# Designing a minibinder for the copper chaperone PCu(A)C

The target is the copper chaperone PCu(A)C from Saccharobesus litoralis.

Target sequence: MKNKETNLKSLFLYPLLKAFGCCLALVSSLAWANLTFENAHVRLLPPNVKNTAAFVSITNTGQEGICLVKAWGDKSQTVEFHDHIMQNDMMKMVHVPRVHIAAGETVTLQSGSLHLMLLNLTEKLKLGDSVTFTLEDDTEKRYTFSATVEKVQSSVSHGHKHHHH

Starting binder sequence: SELKEKLEKALEIAKKLAEDEDLDEEKLKKRREELIDLVEEILNEIFPDNGEIDKEMVKILEELEQYLDDEELKAAVREFVALYRELKQ

Predicted complex (target, then binder):
């Protein structure tokens, strides 16, 4: 009545199966991060201007659509999604209550289109400062990214003049 | 509109600065400060949701930018004018 070899194999198999199951669960949990953020920056404006904009490319790397409905930042009282409309030669900035990003889609927040608006800055921004944003979707899931304060750059066009007196 | 009136006032101050530049230094400094304050107030109105800008206001902003000597303020005004024109297309 001695089954040493059978019992020894059974004894090692259960711990290995449990450890493998735990690793699979951990890997599955990591696969749920669904937004990536690229080229995030905040417009530097003169110190007494209390409102500014932020820009970022947002990619939905998941398999389901995501609808963003709230935003916050660590440097302003309010952060909102805004866009521009043109009516009868009148430009108007409007609050956008929902931003939908389809599975695999990139939505680019940029000047002249959909963007983040920072309302009532709580400190003066300096070139190179970091601003942290939190976005929330309609399932109350939250996503965080950092943006750098930059000067607005236009394409450089310069003429060299030769002036002789 | 109230915003248009502020723009017209800012342009008027800017033109008076150009005409009186060779005069009293204290007066010139005060007028420059007044212009800067008014342009900053205008920018604070046009960047929130209630900022409505028409073609004539953009013309005033464009002309006003030429009188500003603060590079950050000039860049902000220039960017807004460019935004309007991009959307108009």
């Amino acid at each position: 009545m001695k089954n040493k070899e059978t019992n020894l194999k059974s004894l090692f198999l259960y711990p290995l199966l449990k450890a493998f199951g735990c690793c699979l669960a951990l890997v599955s949990s990591l696969a749920w991060a669904n937004l990536t953020f690229e080229n995030a920056h905040v417009r530097l404006l003169p110190p007494n201007v209390k409102n500014t904009a932020a820009f970022v490319s947002i990619t939905n790397t998941g398999q389901e659509g995501i609808c963003l409905v709230k935003a916050w930042g660590d440097k302003s009282q309010t952060v909102e999604f805004h866009d521009h409309i043109m009516q009868n030669d009148m430009m108007k900035m409007v609050h956008v209550p929902r931003v939908h990003i389809a599975a695999g889609e990139t939505v680019t927040l940029q000047s002249g289109s959909l963007h983040l608006m920072l309302l009532n800055l709580t400190e003066k921004l300096k070139l190179g400062d970091s601003v942290t944003f939190t976005l929330e979707d309609d399932t109350e899931k939250r996503y965080t990214f950092s943006a750098t304060v930059e000067k607005v750059q236009s394409s450089v066009s310069h003429g060299h003049k030769h002036h002789h007196h | 509109s109230e915003l248009k009136e502020k723009l017209e006032k800012a342009l008027e101050i800017a033109k008076k600065l150009a005409e009186d530049e060779d005069l009293d230094e204290e007066k010139l400094k005060k007028r420059r400060e007044e212009l800067i304050d008014l342009v900053e107030e205008i920018l604070n109105e046009i960047f929130p949701d209630n900022g409505e800008i028409d073609k004539e206001m953009v013309k005033i902003l464009e002309e006003l930018e030429q009188y500003l000597d603060d590079e950050e303020l000039k860049a902000a005004v220039r960017e807004f004018v460019a935004l309007y024109r991009e959307l108009k297309q």

Every structure and binding outcome here comes from computation, not from experimental measurement.

## Mutant 1

Is complex formation with the target favoured or disfavoured by the binder substitutions I53->Q and K55->R?

Prediction: Strongly disfavoured. In the starting design, binder I53 sits in a strand and shares a backbone hydrogen bond with target M91, while binder K55, in helix 3, only grazes target D89. The mutant cannot be placed reliably on the target, so its contacts offer no explanation, and neither substitution can be blamed alone. The starting design stays.

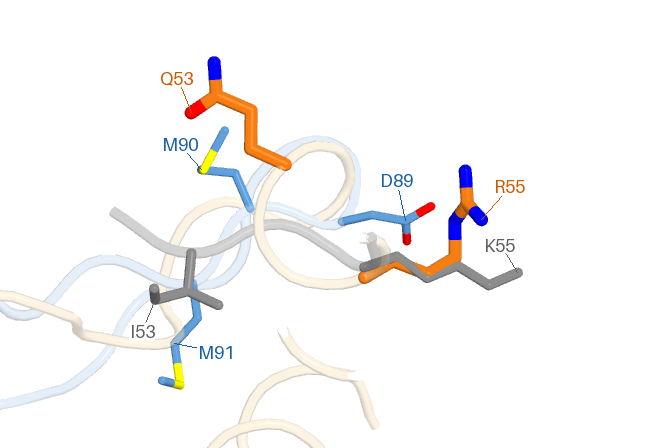
I53->Q and K55->R overlaid on the earlier pose near target D89, M90 and M91, with old side chains gray, new ones orange and target residues blue. The close-ups each come from a single predicted structure, whose polar contacts are dashed; the text follows the consensus of the predictions, so the two can differ.

## Mutant 2

With A76->R, E79->S and Y84->F, is this a worse binder than the best design so far?

Prediction: Yes, it is expected to bind far worse, and is set aside. All three positions lie in binder helix 4. Beforehand, A76 lightly touches target L45 and P46, E79 forms a salt bridge with target R43, and Y84 hydrogen-bonds to the target's D89 backbone. Serine lacks the charge, phenylalanine lacks the hydroxyl, and arginine adds charged bulk beside nonpolar residues. Any of these might matter, but no dependable structure emerges.

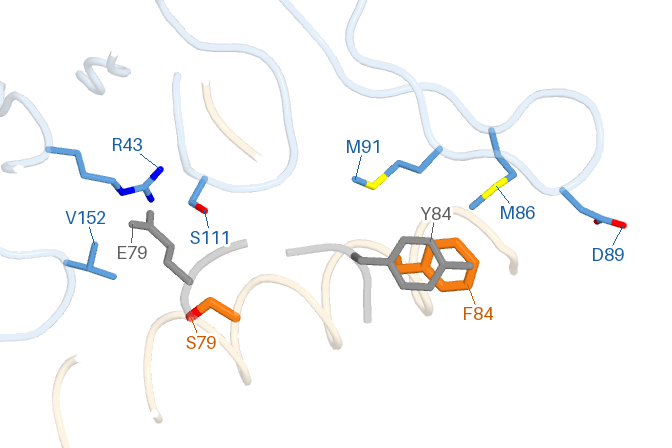
Y84->F and E79->S, with target R43, M86, D89, M91 and V152.

## Mutant 3

Could you say whether E40->D, L43->Y and F47->Y are likely to hurt the interaction?

Prediction: Yes, they likely hurt it, and are not kept. In binder helix 2, the shorter D40 still touches target N48 but loses its hydrogen bond there, while Y43 reaches target L45 as well as V49. In the following loop, Y47 trades target L45 for M93 and retains M117. Binder E72 and L73 also lose contact with target P46. The losses may outweigh the gains, though no substitution is isolated.

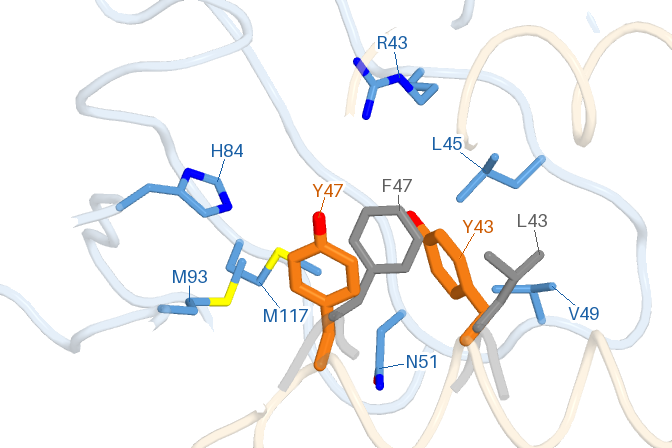
F47->Y and L43->Y, with target L45, V49, M93 and M117.

## Mutant 4

Which verdict describes the binding consequence of F47->N?

Prediction: Decline. Binder F47 rests its ring against target L45 and M117, both hydrophobic. Asparagine is smaller and polar, so in this version of the binder it may give up that packing without compensation. The mutant's placement is too uncertain to confirm this, and the starting design is retained.

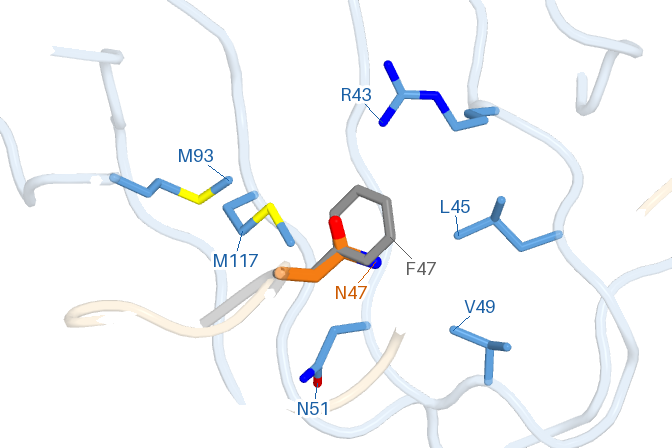
F47->N, with target L45, N51, M93 and M117.

## Mutant 5

Is it true that P48->W would leave binding unaffected?

Prediction: Yes, essentially unaffected. P48, in the binder's loop, only skims target N51, M93, M117 and L119. Tryptophan makes fuller contact with target N51, L119 and N120, yet the added packing brings no clear advantage, and the substitution is not adopted.

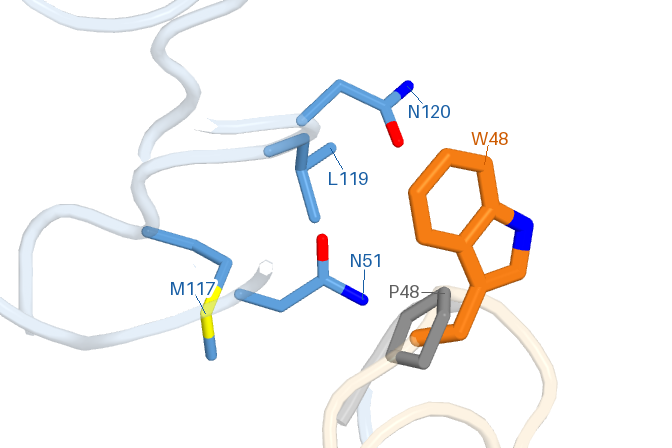
P48->W, with target N51, M117, L119 and N120.

## Mutant 6

Do G51->N, D54->I and Y84->H favour or disfavour complex formation?

Prediction: They disfavour it heavily, and are dropped. In the binder's strand, G51 lies close to target M91, K92 and M93, and D54 leans on target M90. A side chain at binder position 51 may crowd the neighbouring strand, and histidine may fall short of the target's D89 backbone, which binder Y84 reaches. With no trustworthy model of this complex, both ideas remain guesses.

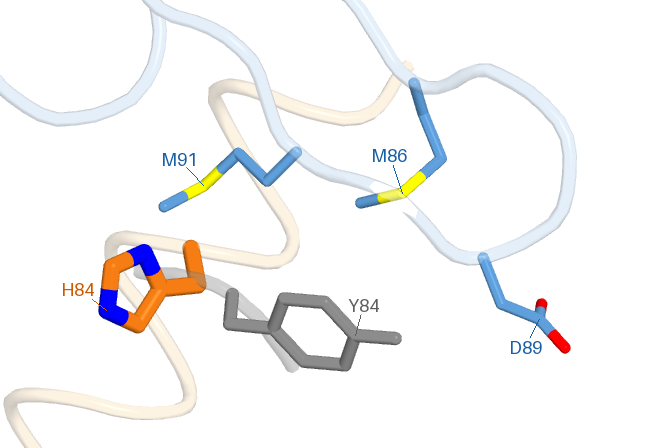
Y84->H overlaid on the earlier pose, with target M86, D89 and M91.

## Mutant 7

Does L87->I make a worse binder than the best design so far?

Prediction: No, it is expected to bind about the same. Binder L87, near the end of helix 4, sits against target H84 and M91. Isoleucine keeps those partners and adds target M86 and G112. The patch seems to accept either hydrophobic shape, and leucine stays.

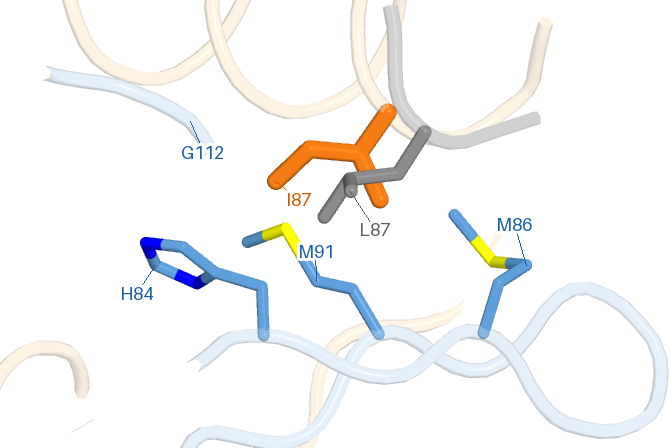
L87->I, with target H84, M86, M91 and G112.

## Mutant 8

Is F47->D likely to hurt the interaction with the target?

Prediction: Yes, it likely hurts it badly, and is rejected. The binder ring that covers target L45 and M117 gives way to a short, negatively charged side chain. Burying a charge beside nonpolar groups is costly, which may be why aspartate fares worse than neutral asparagine. No reliable bound arrangement is available to check this.

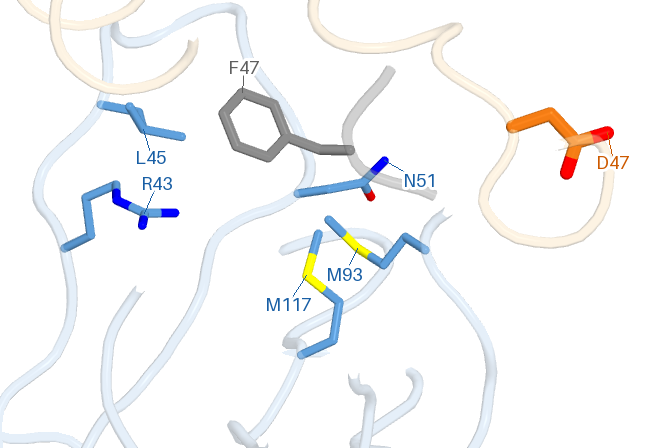
F47->D overlaid on the earlier pose, with target R43, L45, M93 and M117.

## Mutant 9

What does A76->I mean for binding?

Prediction: Improvement. The small alanine in binder helix 4 hardly reaches target L45 and P46, whereas isoleucine packs against target L45 and V152, probably filling a hydrophobic gap. Elsewhere, binder L43 gains contact with target P46 and binder I53 with target M91, although a few interactions disappear, including the bond from binder N44's backbone to target N51. A76->I is carried forward.

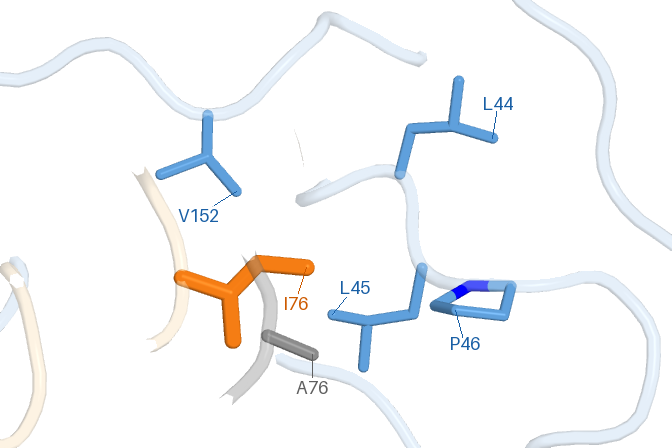
A76->I, with target L44, L45, P46 and V152.

## Mutant 10

Is it true that Y84->I would leave binding to the target unchanged?

Prediction: No, modelled binding drops sharply. Binder Y84 lies across target M86 and M91 and hydrogen-bonds to the target's D89 backbone. Isoleucine keeps only the M91 contact, and the salt bridge from binder K88 to target D89 also goes. Tyrosine's long ring and polar tip appear to secure this part of the target, so Y84 stays.

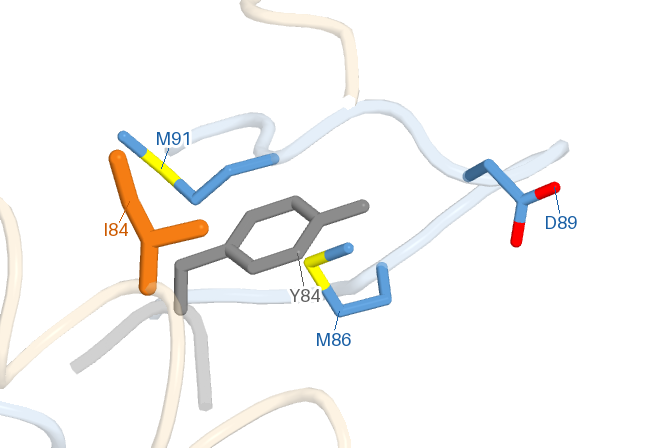
Y84->I, with target M86, D89 and M91.

## Mutant 11

Is complex formation favoured or disfavoured by L83->I?

Prediction: Favoured. At this position in binder helix 4, leucine and isoleucine both meet target H84, M91 and G112, so the contacts do not explain the gain. Branching nearer the backbone may simply fit that surface better. L83->I joins A76->I in the best design so far.

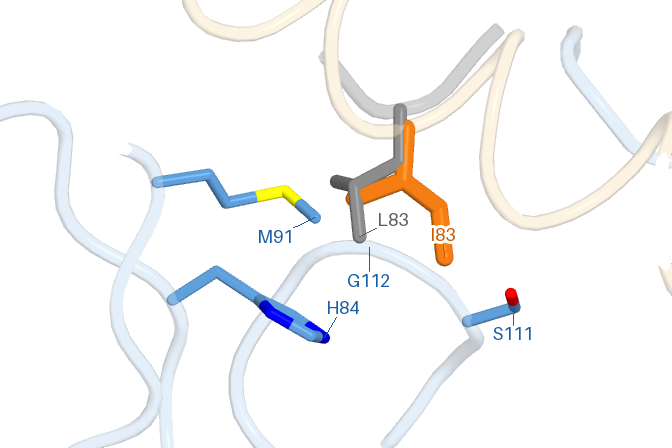
L83->I, with target H84, M91, S111 and G112.

## Mutant 12

After F47->N and P48->Q, is the binder worse than the best design so far?

Prediction: No, it is expected to bind better. Binder F47's packing with target L45, N51, M93 and M117 gives way to a hydrogen bond from N47's backbone to target N51. Binder Q48, like the proline, makes only glancing contact. New backbone hydrogen bonds join binder N50 to target M93 and binder K55 to target D89, while binder E52 loses its salt bridge with target K92.

The altered loop may let the strands pair more fully. F47->N alone is unfavourable in mutant 4, so the difference could come from P48->Q, the helix 4 substitutions now present, or both. Both loop substitutions are kept.

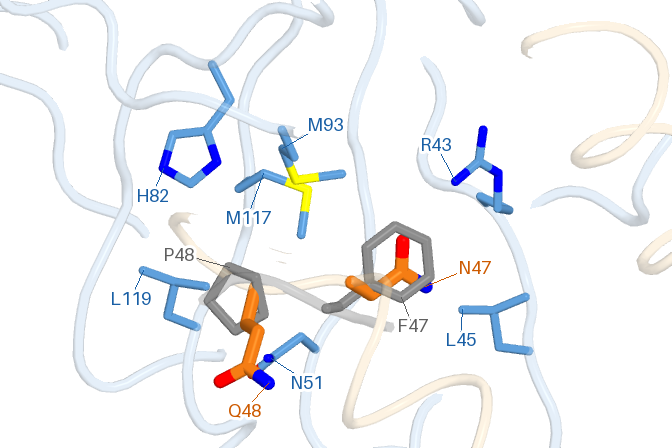
F47->N and P48->Q, with target L45, N51, M93, M117 and L119.

## Mutant 13

Would you expect N47->W, G51->E and F80->W to hurt the interaction?

Prediction: Yes, severely, and none is kept. Binder W47 spreads over a patch including target L45, M93 and M117, and W80 in helix 4 presses on target H84 and M91, where phenylalanine made little contact. However, the binder shifts, and its positions 50 and 51 both lose their backbone bonds to target M93. The extra bulk seems to disrupt strand pairing, though which substitution is responsible is unclear.

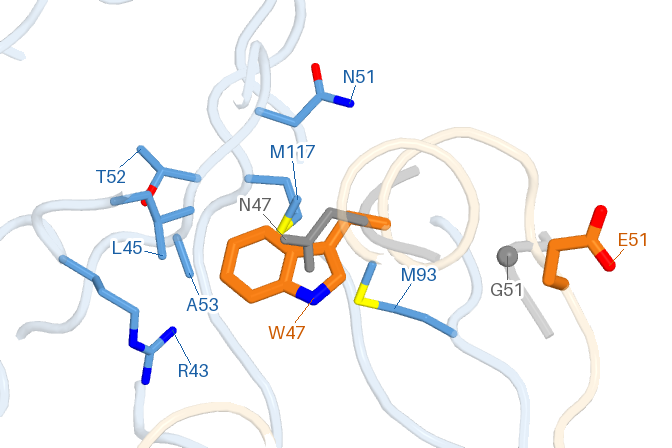
N47->W and G51->E, with target R43, L45, N51, M93 and M117.

## Mutant 14

What verdict sums up the effect of I53->Y and R78->Q on binding?

Prediction: Negligible. Binder Y53 preserves isoleucine's backbone hydrogen bond and packing with target M91. In binder helix 4, R78 merely brushes target S154 and S155, and glutamine brushes only S154. Little changes at the interface, and the pair is not adopted.

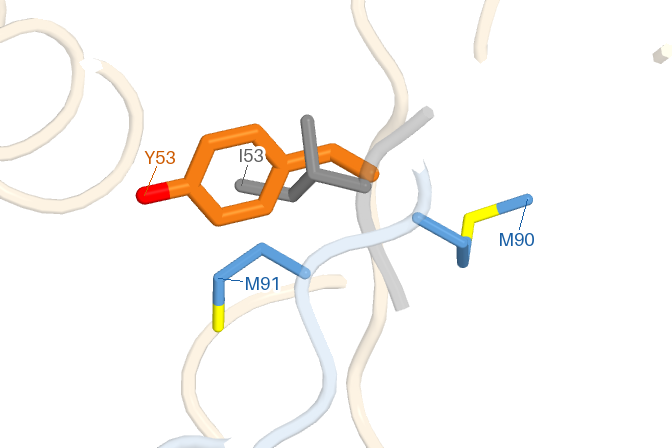
I53->Y, with target M90 and M91.

## Mutant 15

Is it true that binding would be unaffected by I53->V?

Prediction: Yes, essentially so. Valine also maintains the backbone bond and packing with target M91. Together with mutant 14, this suggests that side-chain size matters little at binder position 53 while the strands stay paired. Isoleucine remains.

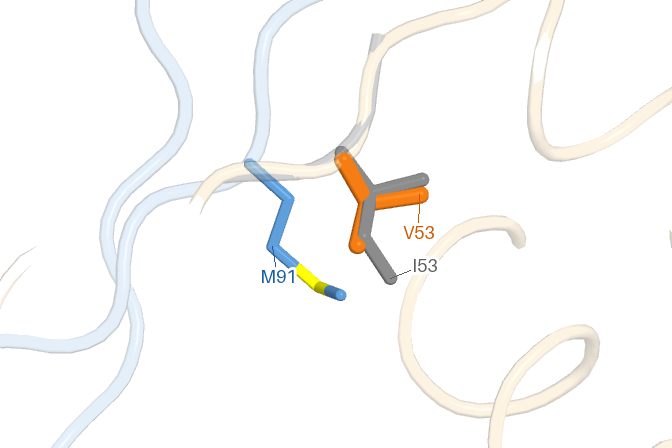
I53->V, with target M91.

## Mutant 16

Do A18->S, D49->P and L87->V favour or disfavour formation of the complex?

Prediction: They favour it. In the binder's loop, P49 keeps aspartate's contact with target H82 and adds target L119. Proline removes a charge and may stiffen the approach to the strand. Binder V87 retains target H84 and M91 and adds M86, though a similar addition brings no benefit in mutant 7. Position 18, in binder helix 1, has no consistent target contact before or after. Credit cannot be divided, and all three are carried forward.

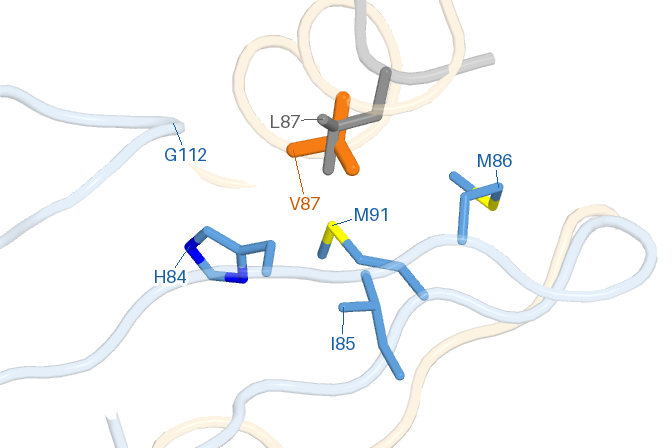
L87->V, with target H84, M86, M91 and G112.

## Mutant 17

Is the binder worse after K74->R than the best design so far?

Prediction: No, computed binding is about the same. Neither lysine nor arginine at this site in binder helix 4 makes lasting contact with the target, and both are positively charged. The substitution is not kept.

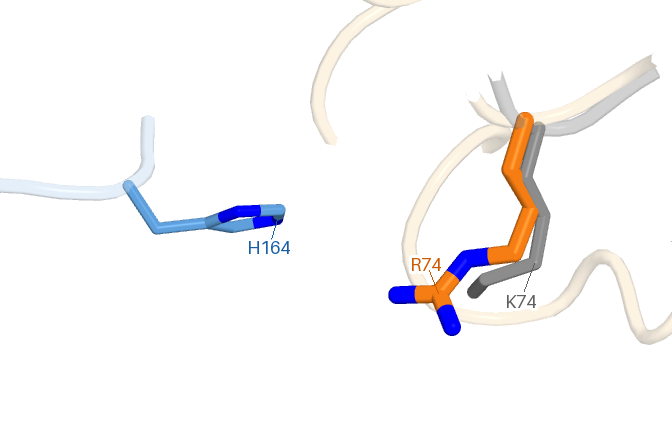
K74->R, with target H164.

## The final design

The overall best is mutant 16, which is predicted to bind far better than the starting design, with a confidently modelled interface. It carries A18->S, F47->N, P48->Q, D49->P, A76->I, L83->I and L87->V.

Final binder sequence: SELKEKLEKALEIAKKLSEDEDLDEEKLKKRREELIDLVEEILNEINQPNGEIDKEMVKILEELEQYLDDEELKAIVREFVAIYREVKQ

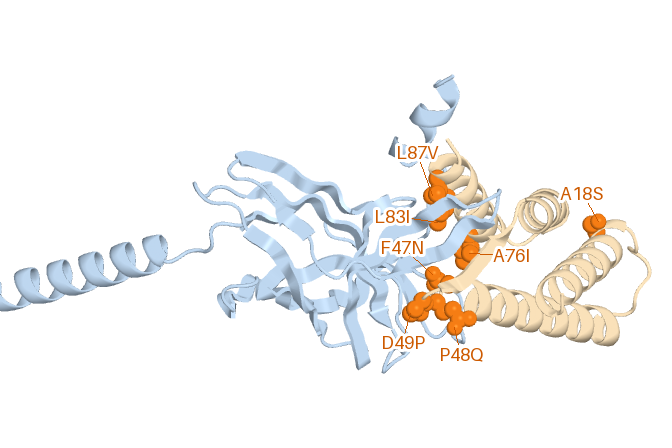
The whole final complex, with the target pale blue, the binder pale orange and side chains that differ from the start as orange spheres.

## What this target wants from a binder

The predictions favour a hydrophobic face on binder helix 4. Single substitutions give the clearest support to isoleucine at 76, against target L45 and V152, and at 83, against target H84, M91 and G112. They also support tyrosine at 84, which covers target M86 and M91 and bonds to the D89 backbone. Binder position 87 appears to accept leucine, isoleucine or valine. Around this face, binder E72, E79 and K88 form salt bridges with target K151, R43 and D89 respectively, though none is tested alone.

The predictions also favour backbone pairing between binder residues 50 to 55 and target D89, M91 and M93. The best designs keep glycine at binder position 51, while 53 tolerates isoleucine, valine or tyrosine. The preferred loop has N47, Q48 and P49, best treated as a set because asparagine at 47 depends on its context. In binder helix 2, polar E40 and N44 and hydrophobic L43 hold the target's loop from P46 to K50.

The models argue against aspartate at binder position 47, against replacing Y84, and against bulky combinations that gain packing at the expense of backbone hydrogen bonds.